The target is the type 3 secretion system needle filament protein of Shigella flexneri.

Target sequence: MSVTVPNDDWTLSSLSETFDDGTQTLQGELTLALDKLAKNPSNPQLLAEYQSKLSEYTLYRNAQSNTVKVIKDVDAAIIQNFR

Starting binder: SREMRAKIYAYIKEKLDELGAPREELKIINRILINFIKMSRARIKAALAAEPDPNSEDAKELRMKILIADYQIEVSKELLAELQ

Computed backbone of the complex, before any changes:
Amino acid sequence: MSVTVPNDDWTLSSLSETFDDGTQTLQGELTLALDKLAKNPSNPQLLAEYQSKLSEYTLYRNAQSNTVKVIKDVDAAIIQNFR
Amino acid sequence: SREMRAKIYAYIKEKLDELGAPREELKIINRILINFIKMSRARIKAALAAEPDPNSEDAKELRMKILIADYQIEVSKELLAELQ
Repeated sequence: MSVTVPNDDWTLSSLSETFDDGTQTLQGELTLALDKLAKNPSNPQLLAEYQSKLSEYTLYRNAQSNTVKVIKDVDAAIIQNFR
Repeated sequence: SREMRAKIYAYIKEKLDELGAPREELKIINRILINFIKMSRARIKAALAAEPDPNSEDAKELRMKILIADYQIEVSKELLAELQ
């Protein structure tokens, strides 16, 4: 068994696991806000709350994608700085 | 070393700046990056603990990787603080 992954792709799998807590929390809050809105679709407070949660979720998903890009470079920098 | 830390700072900041992401997204990215590097460091520490010879070239490389990870965490925390 290797402590390190043989290629860079294991890093992306580990990143997915690291994101789970934040994503699950925000996804659950978004789903709840949507369920509330679906039961009372004309309520402007529920609409505003749903839109706010959607913005937060979208921001986190964008951060998720962009972090993958940075992590590939950070792993390479670890290797290069050993020279 | 101070020169190594400065190179790590410049590199990480360059990669974050290239994203063109808004400030709030960069805060989230830095938090996730810190956690990811901490996880990688923990794996490297486990590999070092499994080395049968603490003076081997493999053990020396693992200690250097830990030092670099420590700098990357410090730098990412500094960049996060600058975004606050």

Every structure and binding outcome here comes from computation, not experiment.

Would replacing the starting binder, our baseline, with the p.Glu25Leu, p.Ile32Met and p.Glu61Tyr variant improve predicted binding? No, it is a slight setback. Neither design is placed reliably on the target, so contacts cannot say why.

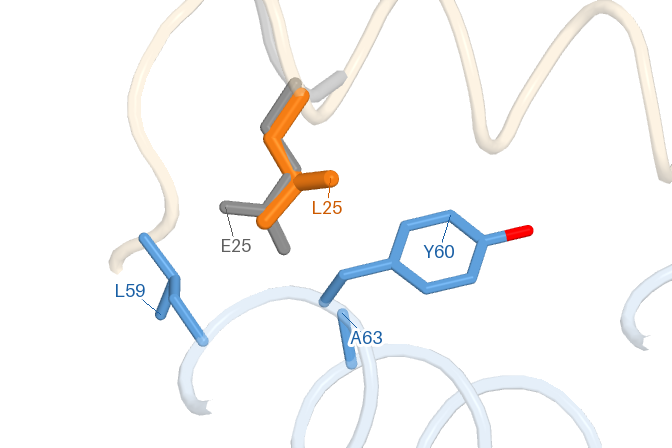
Binder substitution p.Glu25Leu with target Leu59, Tyr60 and Ala63, the old binder overlaid on the new pose (old side chain gray, new orange, target blue). Dashes in these pictures mark polar contacts in a single prediction; a bond that most other predictions lack is treated as absent in the text.

True or false: p.Tyr11Asn, p.Ile29Met and p.Ser40Trp change the baseline's predicted binding very little? True. The binder's placement remains uncertain, and the baseline stays.

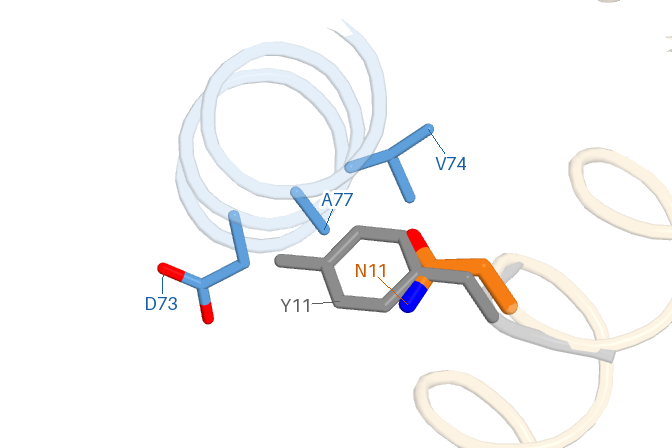
p.Tyr11Asn with target Asp73, Val74 and Ala77.

Are p.Tyr11Lys, p.Ile29Leu and p.Met39Asn a good or bad idea? Bad: predicted binding drops below the baseline, with no dependable structure to explain it.

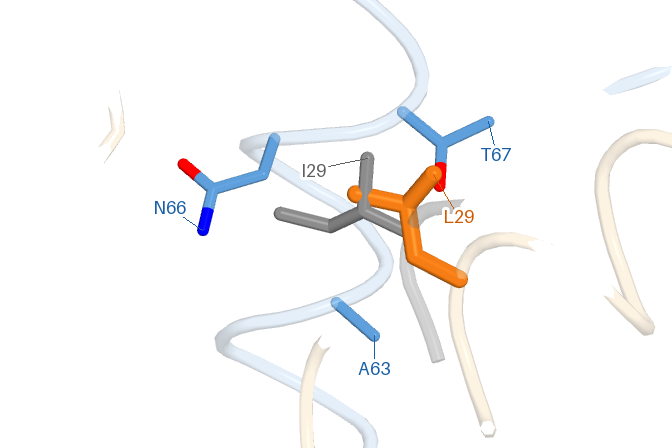
p.Ile29Leu with target Ala63, Asn66 and Thr67.

Would p.Ile28Tyr, p.Phe36Leu and p.Ile68Asn improve on the baseline? No, a setback is predicted. The binding arrangement is again unresolved, and the starting design is kept.

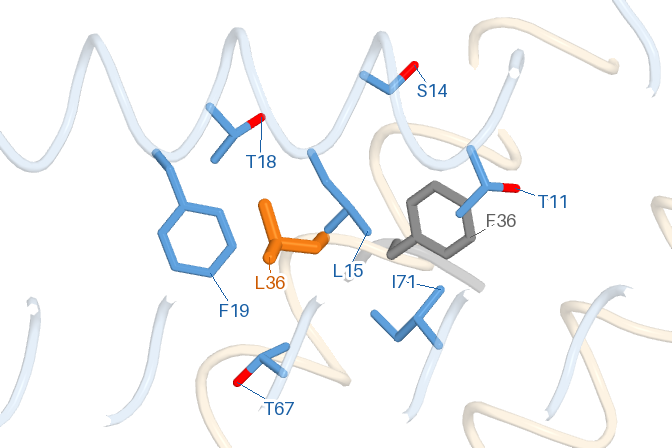
p.Phe36Leu with target Thr11, Leu15, Phe19 and Ile71.

True or false: p.Phe36His, p.Arg43Gln and p.Met64Lys leave predicted binding at the baseline level? False; it improves slightly, and this variant becomes the baseline.

The model now settles on a placement. Binder His36 rests against target Ile71 and hydrogen-bonds to target Asp75, which phenylalanine's side chain cannot do. Binder Gln43 meets target Trp10, and binder Lys64 grazes target Asn81 and Arg83. Any of the substitutions could be responsible.

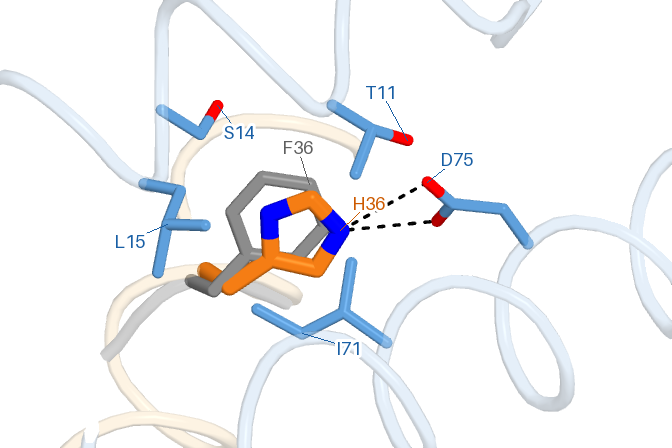
p.Phe36His with target Leu15, Ile71 and Asp75.

Are p.Ile37Tyr, p.Gln43Ala and p.Ile44Leu a good or bad idea, given that the old residues touch target Val74, Trp10 and Pro6, respectively? Good: predicted affinity rises sharply, and all three enter the baseline.

Binder Ala43 lies against target Pro6 and Trp10, binder Leu44 keeps the proline contact, and binder Tyr37 only brushes target Ile71 and Val74. On the binder's first helix, Met4 reaches target Phe82, while Tyr11 leaves target Asp73 for Ile78 and a hydrogen bond to Asn81. These second-helix changes may therefore help by reseating the whole binder.

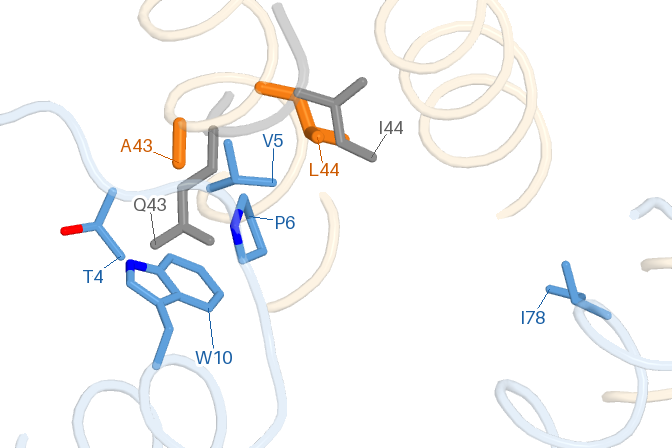
p.Ile44Leu and p.Gln43Ala with target Val5, Pro6 and Trp10.

Binder Tyr11 touches target Ala77, Ile78, Asn81 and Phe82; binder Ile29 and Ile32 together cover target Phe19, Ala63 and Thr67. Would p.Tyr11Ile, p.Ile29Val and p.Ile32Gly improve on the baseline? No, the prediction is a lateral change, and it is not kept.

Binder Ile11 loses the hydrogen bond but meets target Val74, Ala77 and Asn81. Binder Val29 retains its predecessor's partners, while Gly32 makes little contact. A new hydrogen bond from binder Tyr37 to target Asp75 may offset the losses.

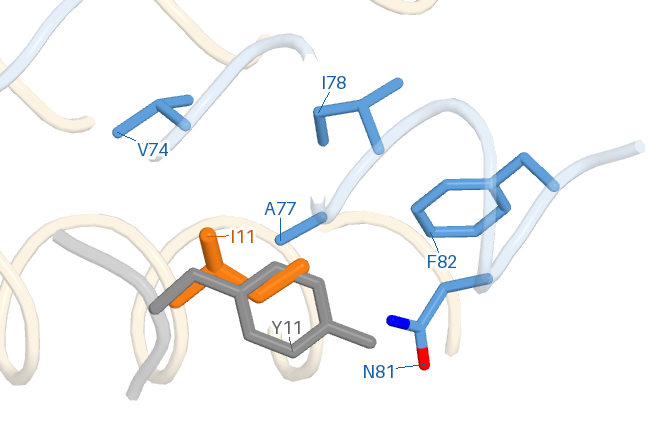
p.Tyr11Ile with target Val74, Ala77 and Asn81.

Binder Tyr37 skims target Ile71 and Val74, binder Met39 rests on target Trp10, and binder Ala47 grazes target Val3 and Val5. True or false: p.Tyr37His, p.Met39Trp and p.Ala47Phe leave predicted binding unchanged? False; it deteriorates slightly, so the baseline stays.

Binder Phe47 engages target Val3 and Pro6, but binder His37 and Trp39 find no lasting partner. Gains near the target's N-terminus apparently fail to repay the lost packing.

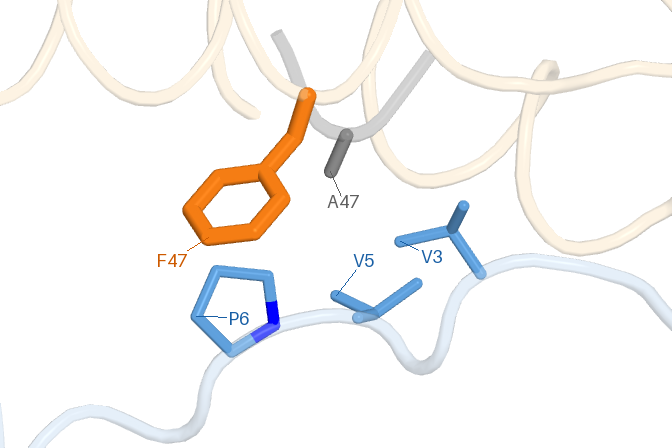
p.Ala47Phe with target Val3, Val5 and Pro6.

Binder Glu25 lies along target Leu59, Asn62 and Ala63 and hydrogen-bonds to Asn66. Binder Ile32 touches target Phe19 and Thr67, and binder Lys64 hydrogen-bonds to the target backbone at Phe82 and Arg83. Are p.Glu25Tyr, p.Ile32His and p.Lys64Glu a good or bad idea? Bad: predicted binding falls far below the baseline.

Binder Tyr25 and His32 keep the old partners, but Glu64 only grazes target Arg83. A carboxylate cannot donate lysine's hydrogen bonds and may be repelled by the target's C-terminus, though the other substitutions could also contribute.

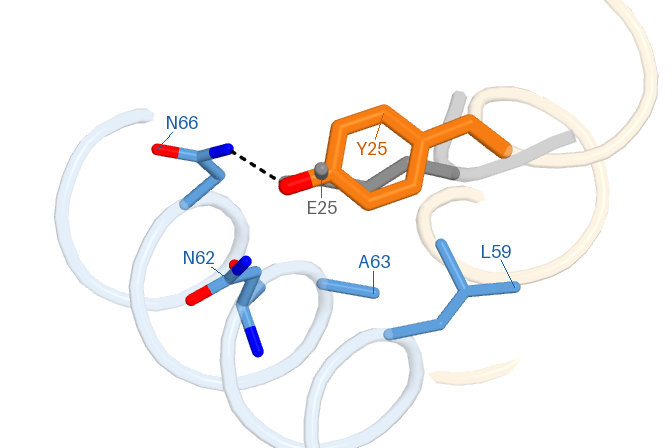
p.Glu25Tyr with target Leu59, Asn62, Ala63 and Asn66.

Binder Leu19 touches target Asn66 and Val70, while binder Glu25 and Ile28 share target Leu59 and Ala63. True or false: p.Leu19Tyr, p.Glu25Gly and p.Ile28Tyr make little difference to the baseline? False; predicted binding deteriorates greatly, and no reliable placement remains. Two bulky rings may crowd this patch, while glycine removes a hydrogen-bonding side chain.

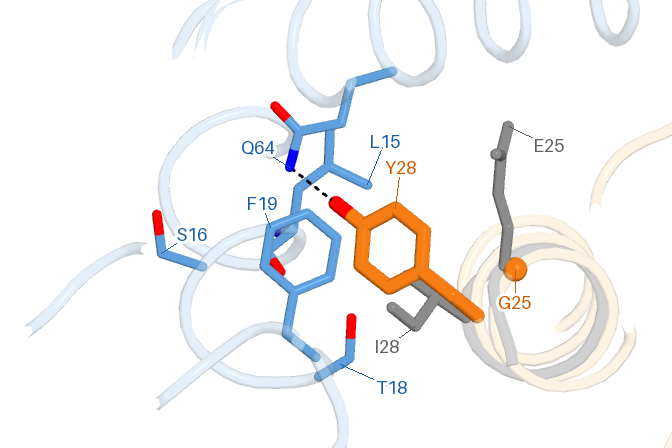
p.Ile28Tyr and p.Glu25Gly with target Leu15, Phe19 and Gln64, the old binder overlaid on the new pose.

Binder Leu33 sits against target Val70 and Ile71, binder Tyr37 brushes target Ile71 and Val74, and binder Ser40 meets target Trp10. Would p.Leu33Phe, p.Tyr37Ile and p.Ser40Ile improve on the baseline? No, a large setback is predicted, and the complex becomes uncertain. Extra bulk at binder positions 33 and 40 might hold the helices apart.

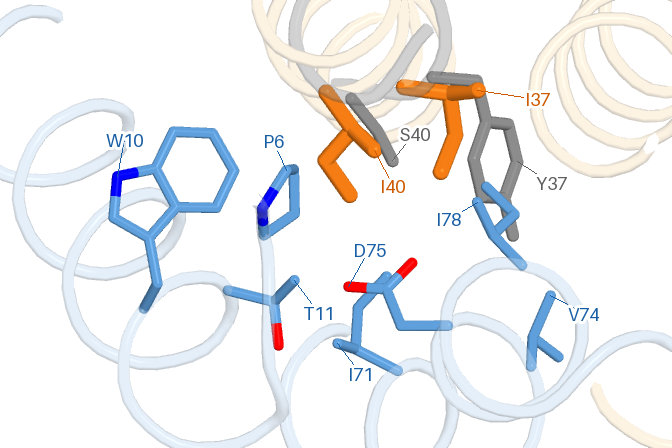
p.Ser40Ile and p.Tyr37Ile with target Trp10, Ile71 and Val74.

Binder Ile8 touches target Phe82, binder Ala43 meets target Pro6 and Trp10, and binder Lys64 holds the target's C-terminal backbone. Are p.Ile8Val, p.Ala43Val and p.Lys64Asp a good or bad idea? Bad: predicted binding drops, and the baseline stays.

Both valines keep those partners, but binder Asp64 disengages. An acid again looks unsuitable here, and a new salt bridge from binder Glu61 to target Arg83 does not rescue the variant.

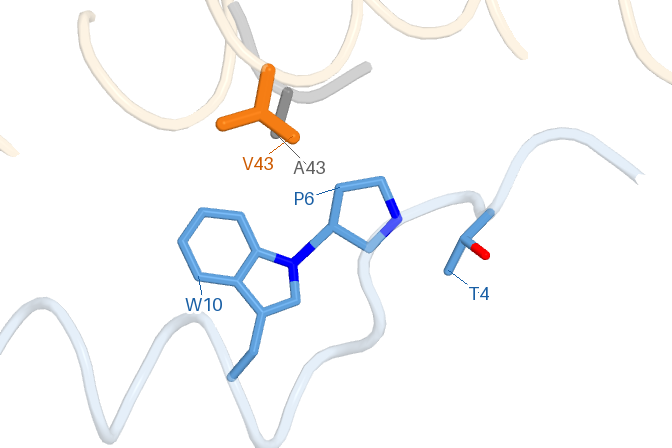
p.Ala43Val with target Thr4, Pro6 and Trp10.

Binder Lys7 and Leu44 touch target Phe82 and Pro6, respectively, and binder Tyr37 skims target Ile71 and Val74. True or false: p.Lys7Leu, p.Tyr37Leu and p.Leu44Lys hardly affect the baseline? False; predicted binding deteriorates sharply.

Binder Lys44 trades proline packing for a salt bridge to target Asp8, and binder Leu37 only grazes target Val74. Binder Leu7 and Ile8 lose target Phe82, while binder Tyr11 returns to target Asp73, suggesting that the earlier reseating is undone.

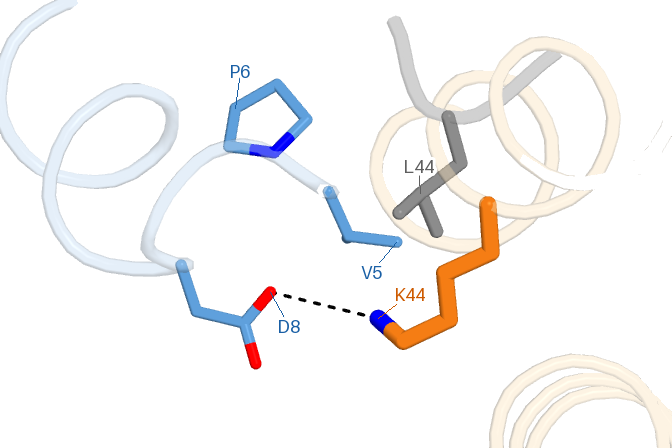
p.Leu44Lys with target Val5, Pro6 and Asp8.

Binder Arg5 has no stable partner, binder Ile32 touches target Phe19 and Thr67, and binder Lys64 bonds to the target's C-terminal backbone. Would p.Arg5Lys, p.Ile32Gly and p.Lys64Met improve predicted binding? No, it is a lateral change, and the baseline stays.

Binder Lys5 and Met64 make no persistent contact, and Gly32 just brushes target Leu15 and Thr67. Lysine's hydrogen bonds seem dispensable in this combination, so the acids at binder position 64 may suffer more from their charge.

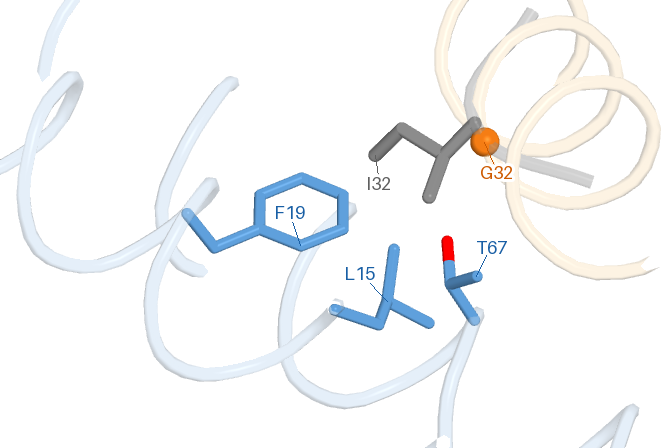
p.Ile32Gly with target Leu15, Phe19 and Thr67.

Binder Ile8 meets target Phe82, binder Lys15 spans target Val70, Asp73 and Val74, and binder Glu25 bonds to target Asn66. Are p.Ile8Met, p.Lys15Tyr and p.Glu25Thr a good or bad idea? Bad: predicted binding drops far below the baseline.

Binder Tyr15 gains hydrogen bonds to target Lys69 and Asp73, but binder Met8 shifts to target Ile78 and the shorter Thr25 reaches only target Ala63. Binder Lys7 and Tyr11 also lose packing near the target's C-terminus, which may outweigh the new bonds.

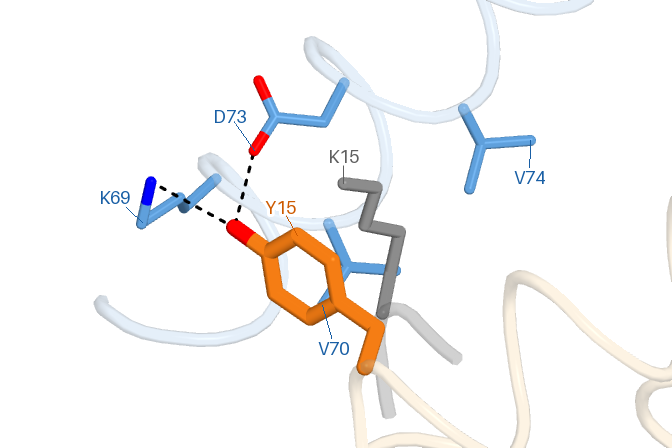
p.Lys15Tyr with target Lys69, Val70, Asp73 and Val74.

Binder Lys7 touches target Phe82, binder Ile32 meets target Phe19 and Thr67, and binder Asp58 has no regular partner. Would p.Lys7Ala, p.Ile32Gly and p.Asp58Arg improve predicted binding? Yes, slightly, and all three join the baseline.

Binder Ala7 retains target Phe82, binder Gly32 skims target Leu15 and Thr67, and binder Arg58 reaches target Val3. Binder Tyr37 and Gln72 gain hydrogen bonds to target Asp75. A small shift may favor these bonds at the cost of packing on target Pro6 and Trp10.

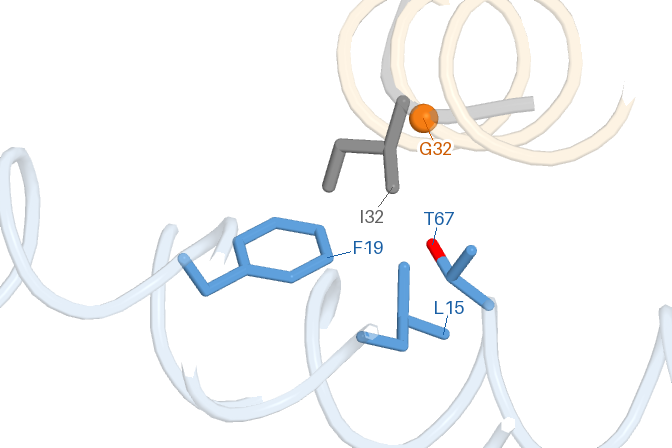
p.Ile32Gly with target Leu15, Phe19 and Thr67.

Binder Asn35 grazes target Thr18, binder His36 touches target Thr11 and Ile71, and binder Asp70 makes no lasting contact. True or false: p.Asn35Met, p.His36Phe and p.Asp70Glu change predicted binding very little? True, so the baseline stays.

Binder Met35 and Phe36 add nonpolar contact around target Leu15, while binder Glu70 remains unengaged. Losing the hydrogen bonds to target Asp75 may cancel that gain.

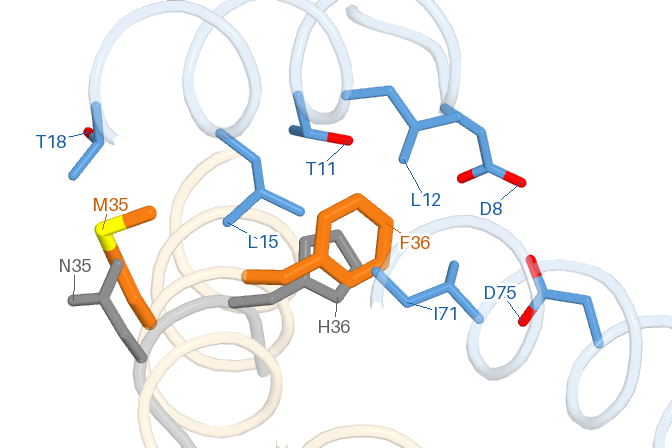
p.His36Phe and p.Asn35Met with target Thr11, Leu12, Leu15, Thr18 and Ile71.

The best design across these rounds is: SREMRAAIYAYIKEKLDELGAPREELKIINRGLINHYKMSRAALKAALAAEPDPNSERAKELRKKILIADYQIEVSKELLAELQ

It carries p.Lys7Ala, p.Ile32Gly, p.Phe36His, p.Ile37Tyr, p.Arg43Ala, p.Ile44Leu, p.Asp58Arg and p.Met64Lys. Its predicted binding is far better than the starting design's, with moderate confidence in the modelled interface.

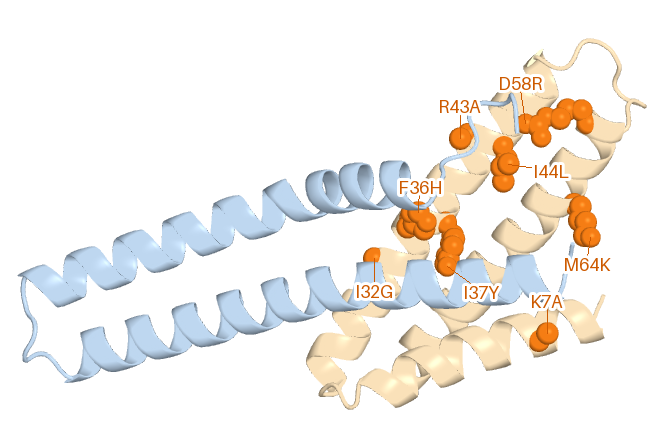
The final complex, with the target pale blue, the binder pale orange and side chains that differ from the start as orange spheres.

What does this target want? Because substitutions come in groups, each preference is an inference. The predictions favor nonpolar coverage of the target from Leu59 to Phe82. Binder Met4, Ala7 and Ile8 gather around target Phe82, binder Tyr11 and Ile68 cover target Ile78, and binder Ile12, Leu16, Leu19, Ile28, Ile29 and Leu33 line the target helix.

Around that core, they favor long polar side chains at binder Lys15 and Glu25, and hydrogen-bond donors, binder Tyr37 and Gln72, facing target Asp75. Binder Ala43 and Leu44 suit the nonpolar edge near the target's N-terminus. Binder position 32 tolerates glycine, 36 histidine or phenylalanine, and 64 lysine or methionine.

The predictions disfavor binder combinations that put an acid at 64 or lysine at 44, replace Glu25 or Tyr37, or introduce aromatic rings at 15, 19, 28 or 33.